The target was a protein disulfide reductase of the TlpA family, from Acanthopleuribacteraceae.

Target sequence: MKIHYLVAMLSLLPAGLFAGEPLRDQHGKTYDIDHLFNQVTVVDFAAAWCQPCWRALPHIQAFAKNHPEVQVLVVSQDDQIRGRDKLVKKLGLEIPVLWDAGHQLAEKMQPPGMPTTFVVDSEGKVVHSQVGFDEKKWAKTQAVIEKLLAARKNP

The starting design, a minibinder of 92 residues, had this sequence: MSRRDVDWEELERRKDRFFRRLGRTFPPETVAYMKWVFELMIRRALKDGTASLPAYLERIARYLGGFSEEDLERVVEVAEETGVLEMLEALE

The two are predicted to dock like this:
Amino acid sequence: MKIHYLVAMLSLLPAGLFAGEPLRDQHGKTYDIDHLFNQVTVVDFAAAWCQPCWRALPHIQAFAKNHPEVQVLVVSQDDQIRGRDKLVKKLGLEIPVLWDAGHQLAEKMQPPGMPTTFVVDSEGKVVHSQVGFDEKKWAKTQAVIEKLLAARKNP
Amino acid sequence: MSRRDVDWEELERRKDRFFRRLGRTFPPETVAYMKWVFELMIRRALKDGTASLPAYLERIARYLGGFSEEDLERVVEVAEETGVLEMLEALE
């Protein structure tokens, strides 16, 4: 009864503060934030208003193209879908850019700044985080991902 | 204040005034970051009943760089004037 009541209460509240729908990328694919991490995953929190995010995202996409076994998700914190779409269009992003309109995933993962890149193992554990962006930080993040991939191949 | 007692329209109006007033002092990109951190704090406070202007100020100061004591005092002043401080105190 209490679980059903809580679900009903959430559905009656304004959507702007308690959006309960799955996250959606620019290709129309939906993502359940409770079952997101079943493989090595890179999660990058970004927004169109975030200047260093514009420098970071081409590097992240280049990595994703060279590592199809890694799930790479960009998570837009833009208040408007137009902000997510601006990142996609201007940078030619083909990797998934999820629009986190209600900040549900950000609230769950607690990025301390913008951008933040998390490396999550296949069991859902955050094993590395990178706050901000420069090429030195990114090289370190890539090295962590490579170690995870090597460990899974040779356990 | 319980989650059921929250006037969502008033919360949204005070939030809008707060960030509009901050826009008179701070660049748009800075205000967008400040708004993002604020909204994350509110979502968490509604789940566990805590919100804190000091914690908010600490978080925005940590990552914005160049945030002076005068800048932080300005944020507090606007929070008082817009009723956002009162709203945060009512959440915890």
């Amino acid at each position: 009864m209490k679980i059903h009541y809580l679900v009903a209460m959430l559905s009656l509240l304004p959507a702007g503060l308690f959006a309960g729908e799955p996250l959606r990328d620019q290709h129309g694919k939906t993502y359940d934030i409770d079952h997101l991490f079943n493989q090595v995953t890179v999660v990058d929190f970004a927004a169109a208003w975030c200047q260093p995010c514009w420098r970071a995202l081409p590097h992240i996409q280049a990595f994703a193209k060279n590592h199809p076994e890694v799930q790479v998700l960009v998570v837009s914190q833009d208040d408007q879908i137009r902000g997510r779409d601006k990142l996609v269009k201007k940078l030619g992003l083909e990797i998934p850019v999820l629009w986190d309109a209600g900040h549900q995933l950000a609230e769950k993962m607690q990025p301390p700044g913008m951008p933040t890149t998390f490396v999550v193992d296949s069991e859902g554990k955050v094993v590395h985080s990178q706050v901000g962006f420069d090429e030195k930080k990114w090289a370190k993040t890539q090295a962590v991902i490579e170690k995870l991939l090597a460990a899974r191949k040779n356990p | 204040m319980s989650r059921r007692d929250v006037d969502w329209e008033e919360l949204e109006r005070r939030k809008d005034r707060f960030f509009r007033r901050l826009g008179r002092t701070f660049p748009p990109e800075t205000v967008a970051y400040m708004k993002w951190v604020f909204e994350l704090m509110i979502r968490r406070a509604l789940k566990d009943g805590t919100a804190s202007l000091p914690a908010y100020l600490e978080r925005i100061a940590r990552y914005l760089g160049g945030f002076s004591e005068e800048d932080l005092e300005r944020v507090v002043e606007v929070a008082e004037e817009t009723g956002v401080l009162e709203m945060l105190e009512a959440l915890e």

The site consisted largely of target loops, including W49 and C50, Q77 and D79, G102 and H103, and the stretch from Q110 to M114, with A106 and E107 on an adjoining helix. The binder faced it with its second and third helices. All structures and effects described here came from a prediction model, and real binding may differ. Each mutant was compared with the baseline, the best design up to that point, and all mutations were in the binder.

The first mutant, P28L with A32G, was predicted to improve binding. Neither position explained this directly: residue 28 made no steady contact before or after, and glycine gave up most of the alanine's packing against target W49. The binder shifted, however, bringing its E29 against target Q51 and its K35 against target D79, while its Y33 left target M114. Removing a proline and a methyl group may have let the second helix settle differently. This mutant became the baseline.

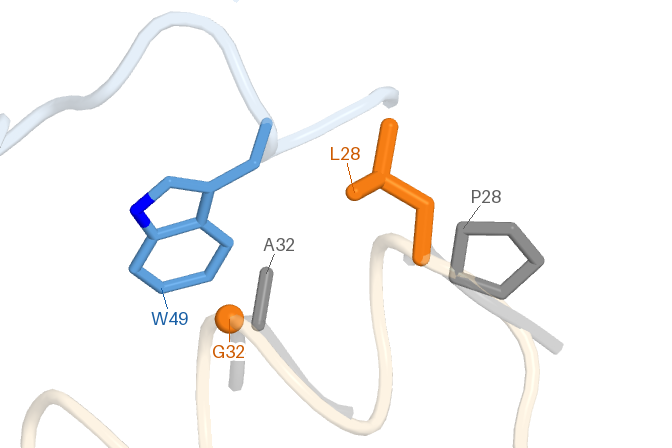
A32G and P28L are shown with target W49, with old side chains in gray, new ones in orange and target residues in blue. Only one of the repeated predictions is pictured each time, with dashes for its possible hydrogen bonds; some don't hold up in repeat predictions, and the text doesn't count them.

Combining L11M with E39Q left predicted binding about the same, so the baseline stood. Position 11 had no steady contact either way. Binder E39 had hydrogen bonded to target H103 while lying near the like charge of target D79, and the neutral glutamine hydrogen bonded to both. Relieving that apparent repulsion brought no clear gain.

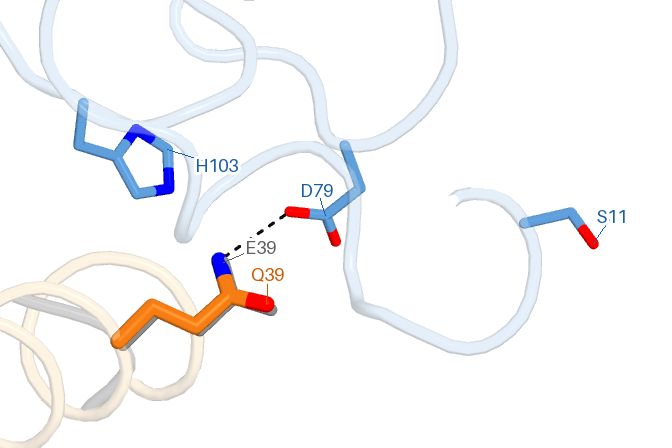
E39Q is shown with target S11, D79 and H103.

R44N together with R59M was predicted to weaken binding. Asparagine preserved the hydrogen bond from position 44 to target Q110, but methionine could not replace the one from binder R59 to the backbone of target P111. Binder L40 and R43 also lost packing against target H103 and Q104, respectively. The missing backbone bond was a plausible cause, though its effect was not isolated.

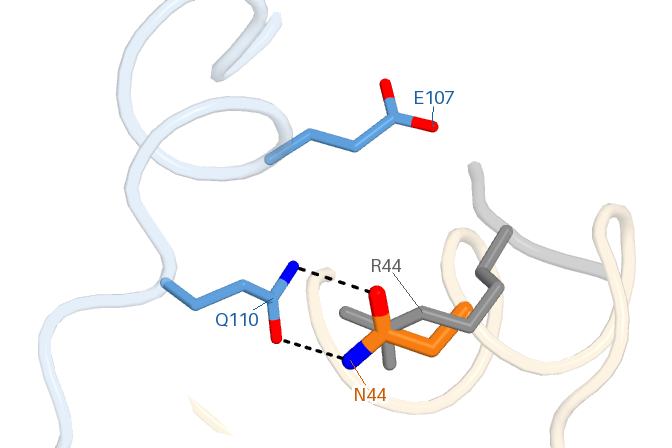
R44N is shown with target E107 and Q110.

With L40I and L46Q, no clear change in binding was predicted, and neither mutation was kept. Isoleucine packed against target H103, A106 and E107 as leucine had, suggesting that either hydrophobic shape suited this spot. Position 46 stayed out of steady contact. As the binder shifted, its R44 took over from its R43 in a salt bridge with target E107.

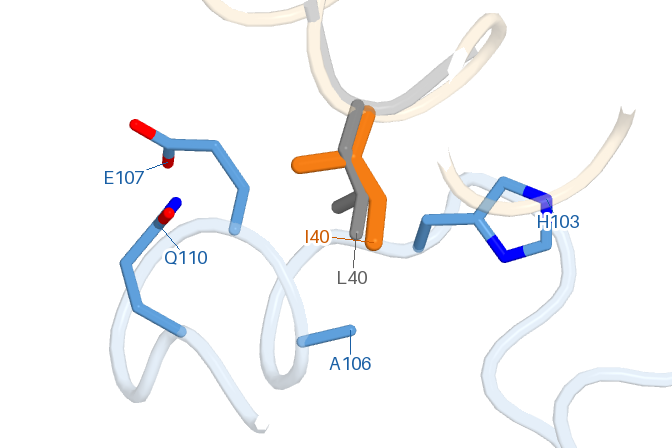
L40I is shown with target H103, A106, E107 and Q110, with the old binder laid onto the new pose.

The pair E29I and L46M was predicted to impair binding. Binder E29 had lain against target W49, C50 and Q51 and hydrogen bonded to the Q51 backbone, whereas the shorter, branched isoleucine met only target P52. M46 gained a contact with target L17, which apparently did not make up for the loss.

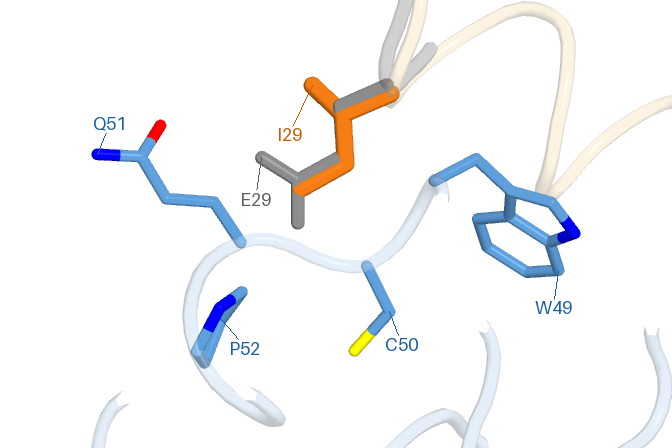
E29I is shown with target W49, C50, Q51 and P52.

L40Y with R59S was predicted to weaken binding greatly. The tyrosine left target H103, packed against target A106, E107 and Q110, and hydrogen bonded to Q110 and the A106 backbone. Serine lost the arginine's bond to target P111, and the binder moved, parting its R43 from target Q104. The drop was larger than in the mutant containing R59M, so the bulky ring may have been a poor fit despite its new bonds, although serine could also have cost more than methionine.

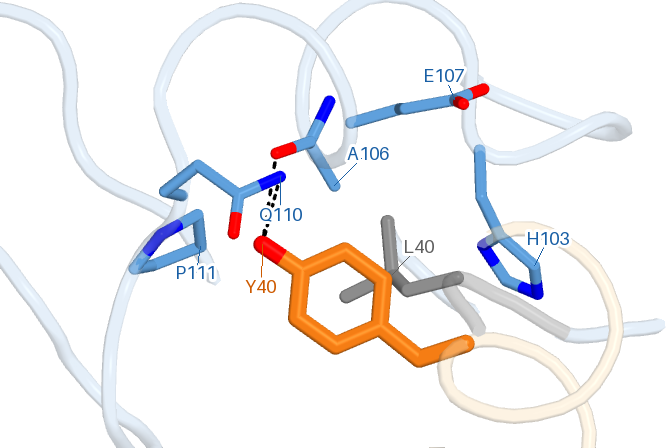
L40Y is shown with target H103, A106, E107, Q110 and P111.

E29F with T82E was predicted to strengthen binding. Phenylalanine gave up the glutamate's bond to target Q51 but stayed against target W49 and C50 and added P52. An aromatic ring suits such a patch of tryptophan, cysteine and proline, and it spanned more of it than isoleucine had. In the adjusted pose, binder L28 reached target W49 and binder R43 packed against target H103, while binder K35 lost its packing against target D79. Position 82, in the fourth helix, made no steady contact, making F29 the likelier contributor. Both mutations joined P28L and A32G in the baseline.

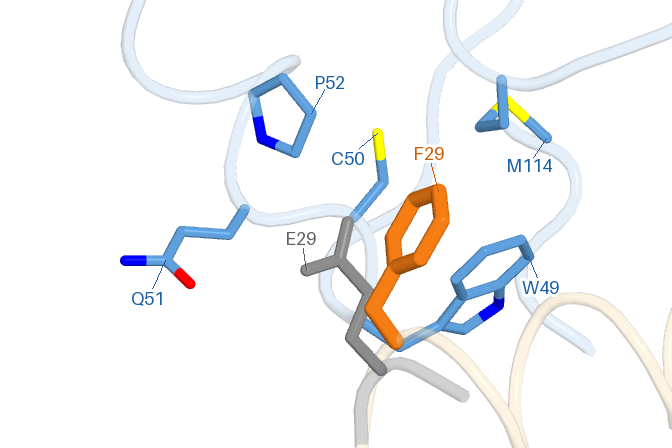
E29F is shown with target W49, C50, Q51, P52 and M114.

Predicted binding was impaired by F29N with K35V. Asparagine restored a hydrogen bond to the target Q51 backbone but surrendered the ring's packing, and valine removed the salt bridge from binder K35 to target D79. The binder shifted, losing packing from its L40 to target A106 and its K47 to target E107. Either mutation could have been responsible, though the result fitted the idea that position 29 needed to cover target W49 and C50.

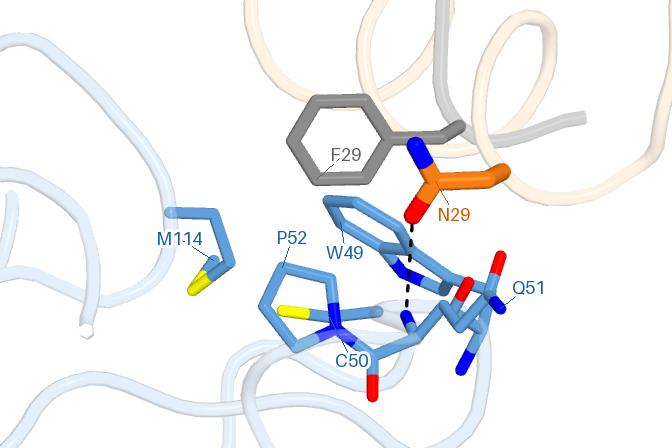
F29N is shown with target W49, C50, Q51, P52 and M114.

A large loss of binding was predicted for Y33K with Y63F. In the baseline, binder Y33 hydrogen bonded to the backbone of target P112, and binder Y63 to that of target M114. Both bonds disappeared. K33 retained only contact with target W49, F63 lay against target P112 and G113, and the shift cost binder R43 its packing on target H103 and its salt bridge with target E107. Tyrosine probably suited this loop because it could both cover the backbone and bond to it.

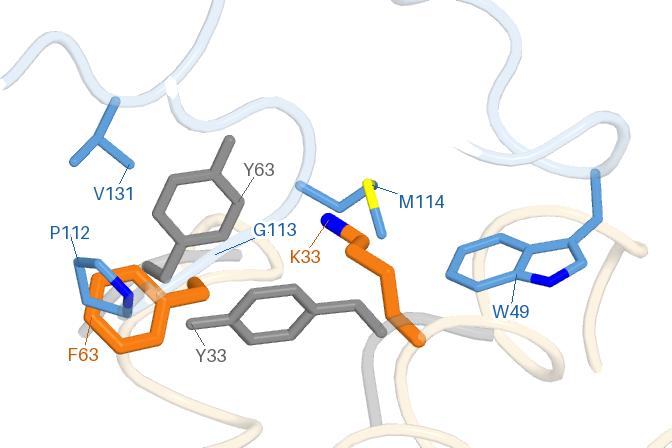
Y63F and Y33K are shown with target W49, P112, G113, M114 and V131.

Pairing R43W with Y63F was predicted to impair binding. Binder R43 had hydrogen bonded to the backbone of target G102, packed along target H103, Q104 and E107, and formed a salt bridge with E107. Tryptophan kept only the backbone bond and the packing against E107. F63 again lacked the bond to target M114, and binder K47 lost its packing against target E107, so the loss could not be assigned to one position.

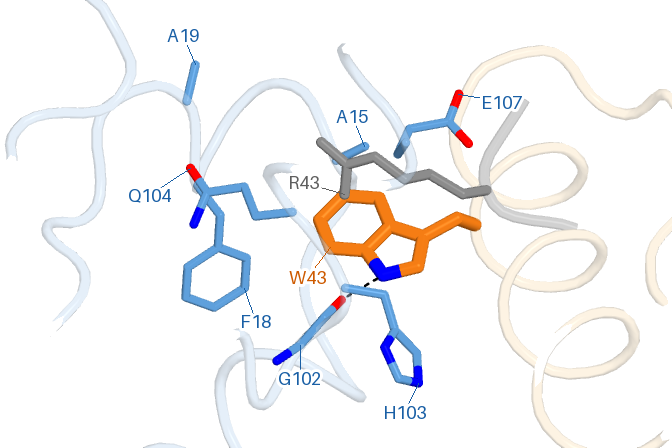
R43W is shown with target G102, H103, Q104 and E107.

W8L and E12L, both in the first helix, had little effect on predicted binding and were not retained. The original residues had no steady target contact, and the leucines only grazed the target near its N terminus, around S11 and L12. The pose moved and binder R43 lost its packing against target H103, without evident cost.

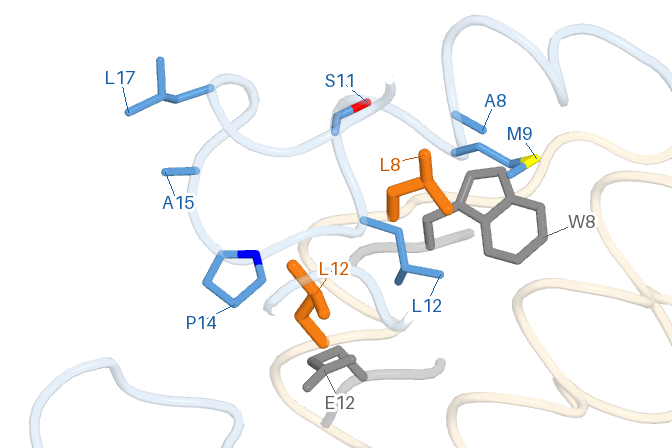
W8L and E12L are shown with target residues including S11 and L12.

The mutant carrying L40S and R43F was predicted to bind far more weakly. Serine exchanged the leucine's packing against target H103 and A106 for a hydrogen bond to target E107. Phenylalanine could offer neither a hydrogen bond nor a charge, and it only packed against E107. Binder K47 also let go of that glutamate. A new salt bridge to it from binder R44 seemed a poor substitute for so much lost contact.

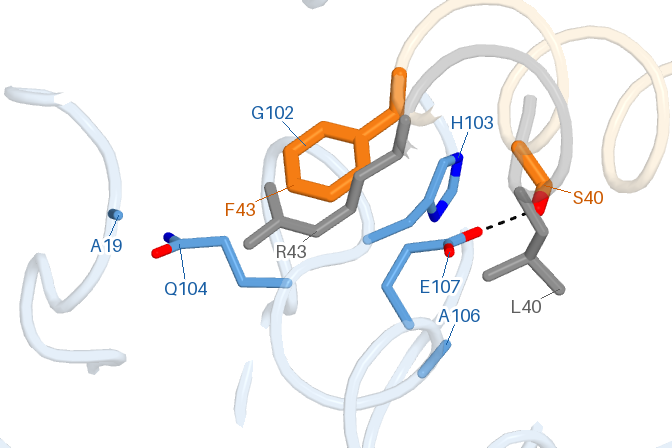
R43F and L40S are shown with target G102, H103, Q104, A106 and E107.

E39L with R43M was predicted to impair binding severely. Leucine removed the like charge near target D79, but also the hydrogen bond to target H103. Methionine still lay along target H103 and E107, without the arginine's bond to target G102 or its salt bridge. The binder shifted, and its L40 left H103. Hydrophobic side chains appeared ill matched to this polar part of the site.

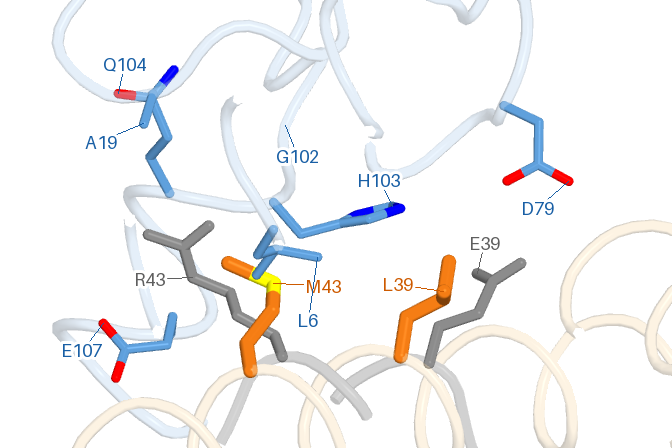
R43M and E39L are shown with target D79, G102, H103, Q104 and E107.

For Y33F with E39K, the prediction was weaker binding. Phenylalanine kept the packing against target W49 and G113 but had no hydroxyl for the target P112 backbone. Lysine formed a salt bridge with target D79 and gave up the hydrogen bond to target H103, from which binder R43 also drew away as the pose changed. The lost hydrogen bonds may have outweighed the better charge match.

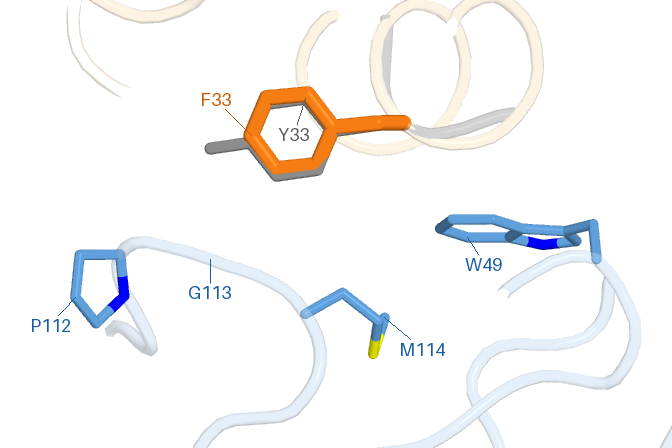
Y33F is shown with target W49, P112, G113 and M114, with the old binder laid onto the new pose.

I42W with R43K was predicted to weaken binding. Position 42 had made no steady contact, and tryptophan packed against and hydrogen bonded to target Y5. Lysine preserved both the bond to target G102 and the salt bridge with target E107, but no longer packed against target H103 or Q104. Charge alone may therefore have been insufficient at position 43, although the tryptophan or the accompanying shift could also have been to blame.

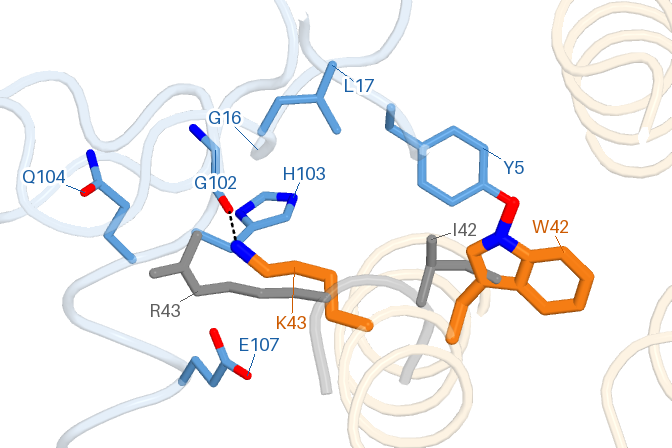
R43K and I42W are shown with target Y5, G102, H103, Q104 and E107.

The best design overall thus carried P28L, E29F, A32G and T82E. It was predicted to bind far more strongly than the starting design, and its interface was modelled with confidence.

Final sequence: MSRRDVDWEELERRKDRFFRRLGRTFPLFTVGYMKWVFELMIRRALKDGTASLPAYLERIARYLGGFSEEDLERVVEVAEEEGVLEMLEALE

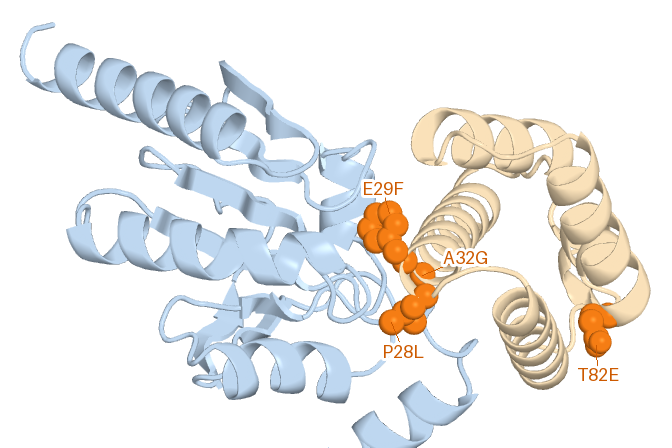
The final complex is shown with the target in pale blue, the binder in pale orange and the side chains that differ from the start as orange spheres.

Because the mutations came in pairs, preferences at single positions remained inferences. The predictions favored hydrophobic cover around target W49, from binder L28 and an aromatic F29, with glycine nearby at 32. Binder W36, never varied, lay centrally against target W49, Q77, H103, P111, G113 and M114. Tyrosines at binder positions 33 and 63 supplied hydrogen bonds to the backbone of the target's P112 to M114 loop.

Around target H103, the predictions favored a hydrogen bonding glutamate or glutamine at binder position 39, leucine or isoleucine at 40, and arginine at 43. Binder K35 and K47 supplied positive partners for target D79 and E107. Binder R59 also seemed worth keeping, although it had no steady contact in the final model. The changes to avoid were replacing R43 or either tyrosine, placing a very small or very bulky residue at 40, and giving up established contacts for new ones near the target's N terminus.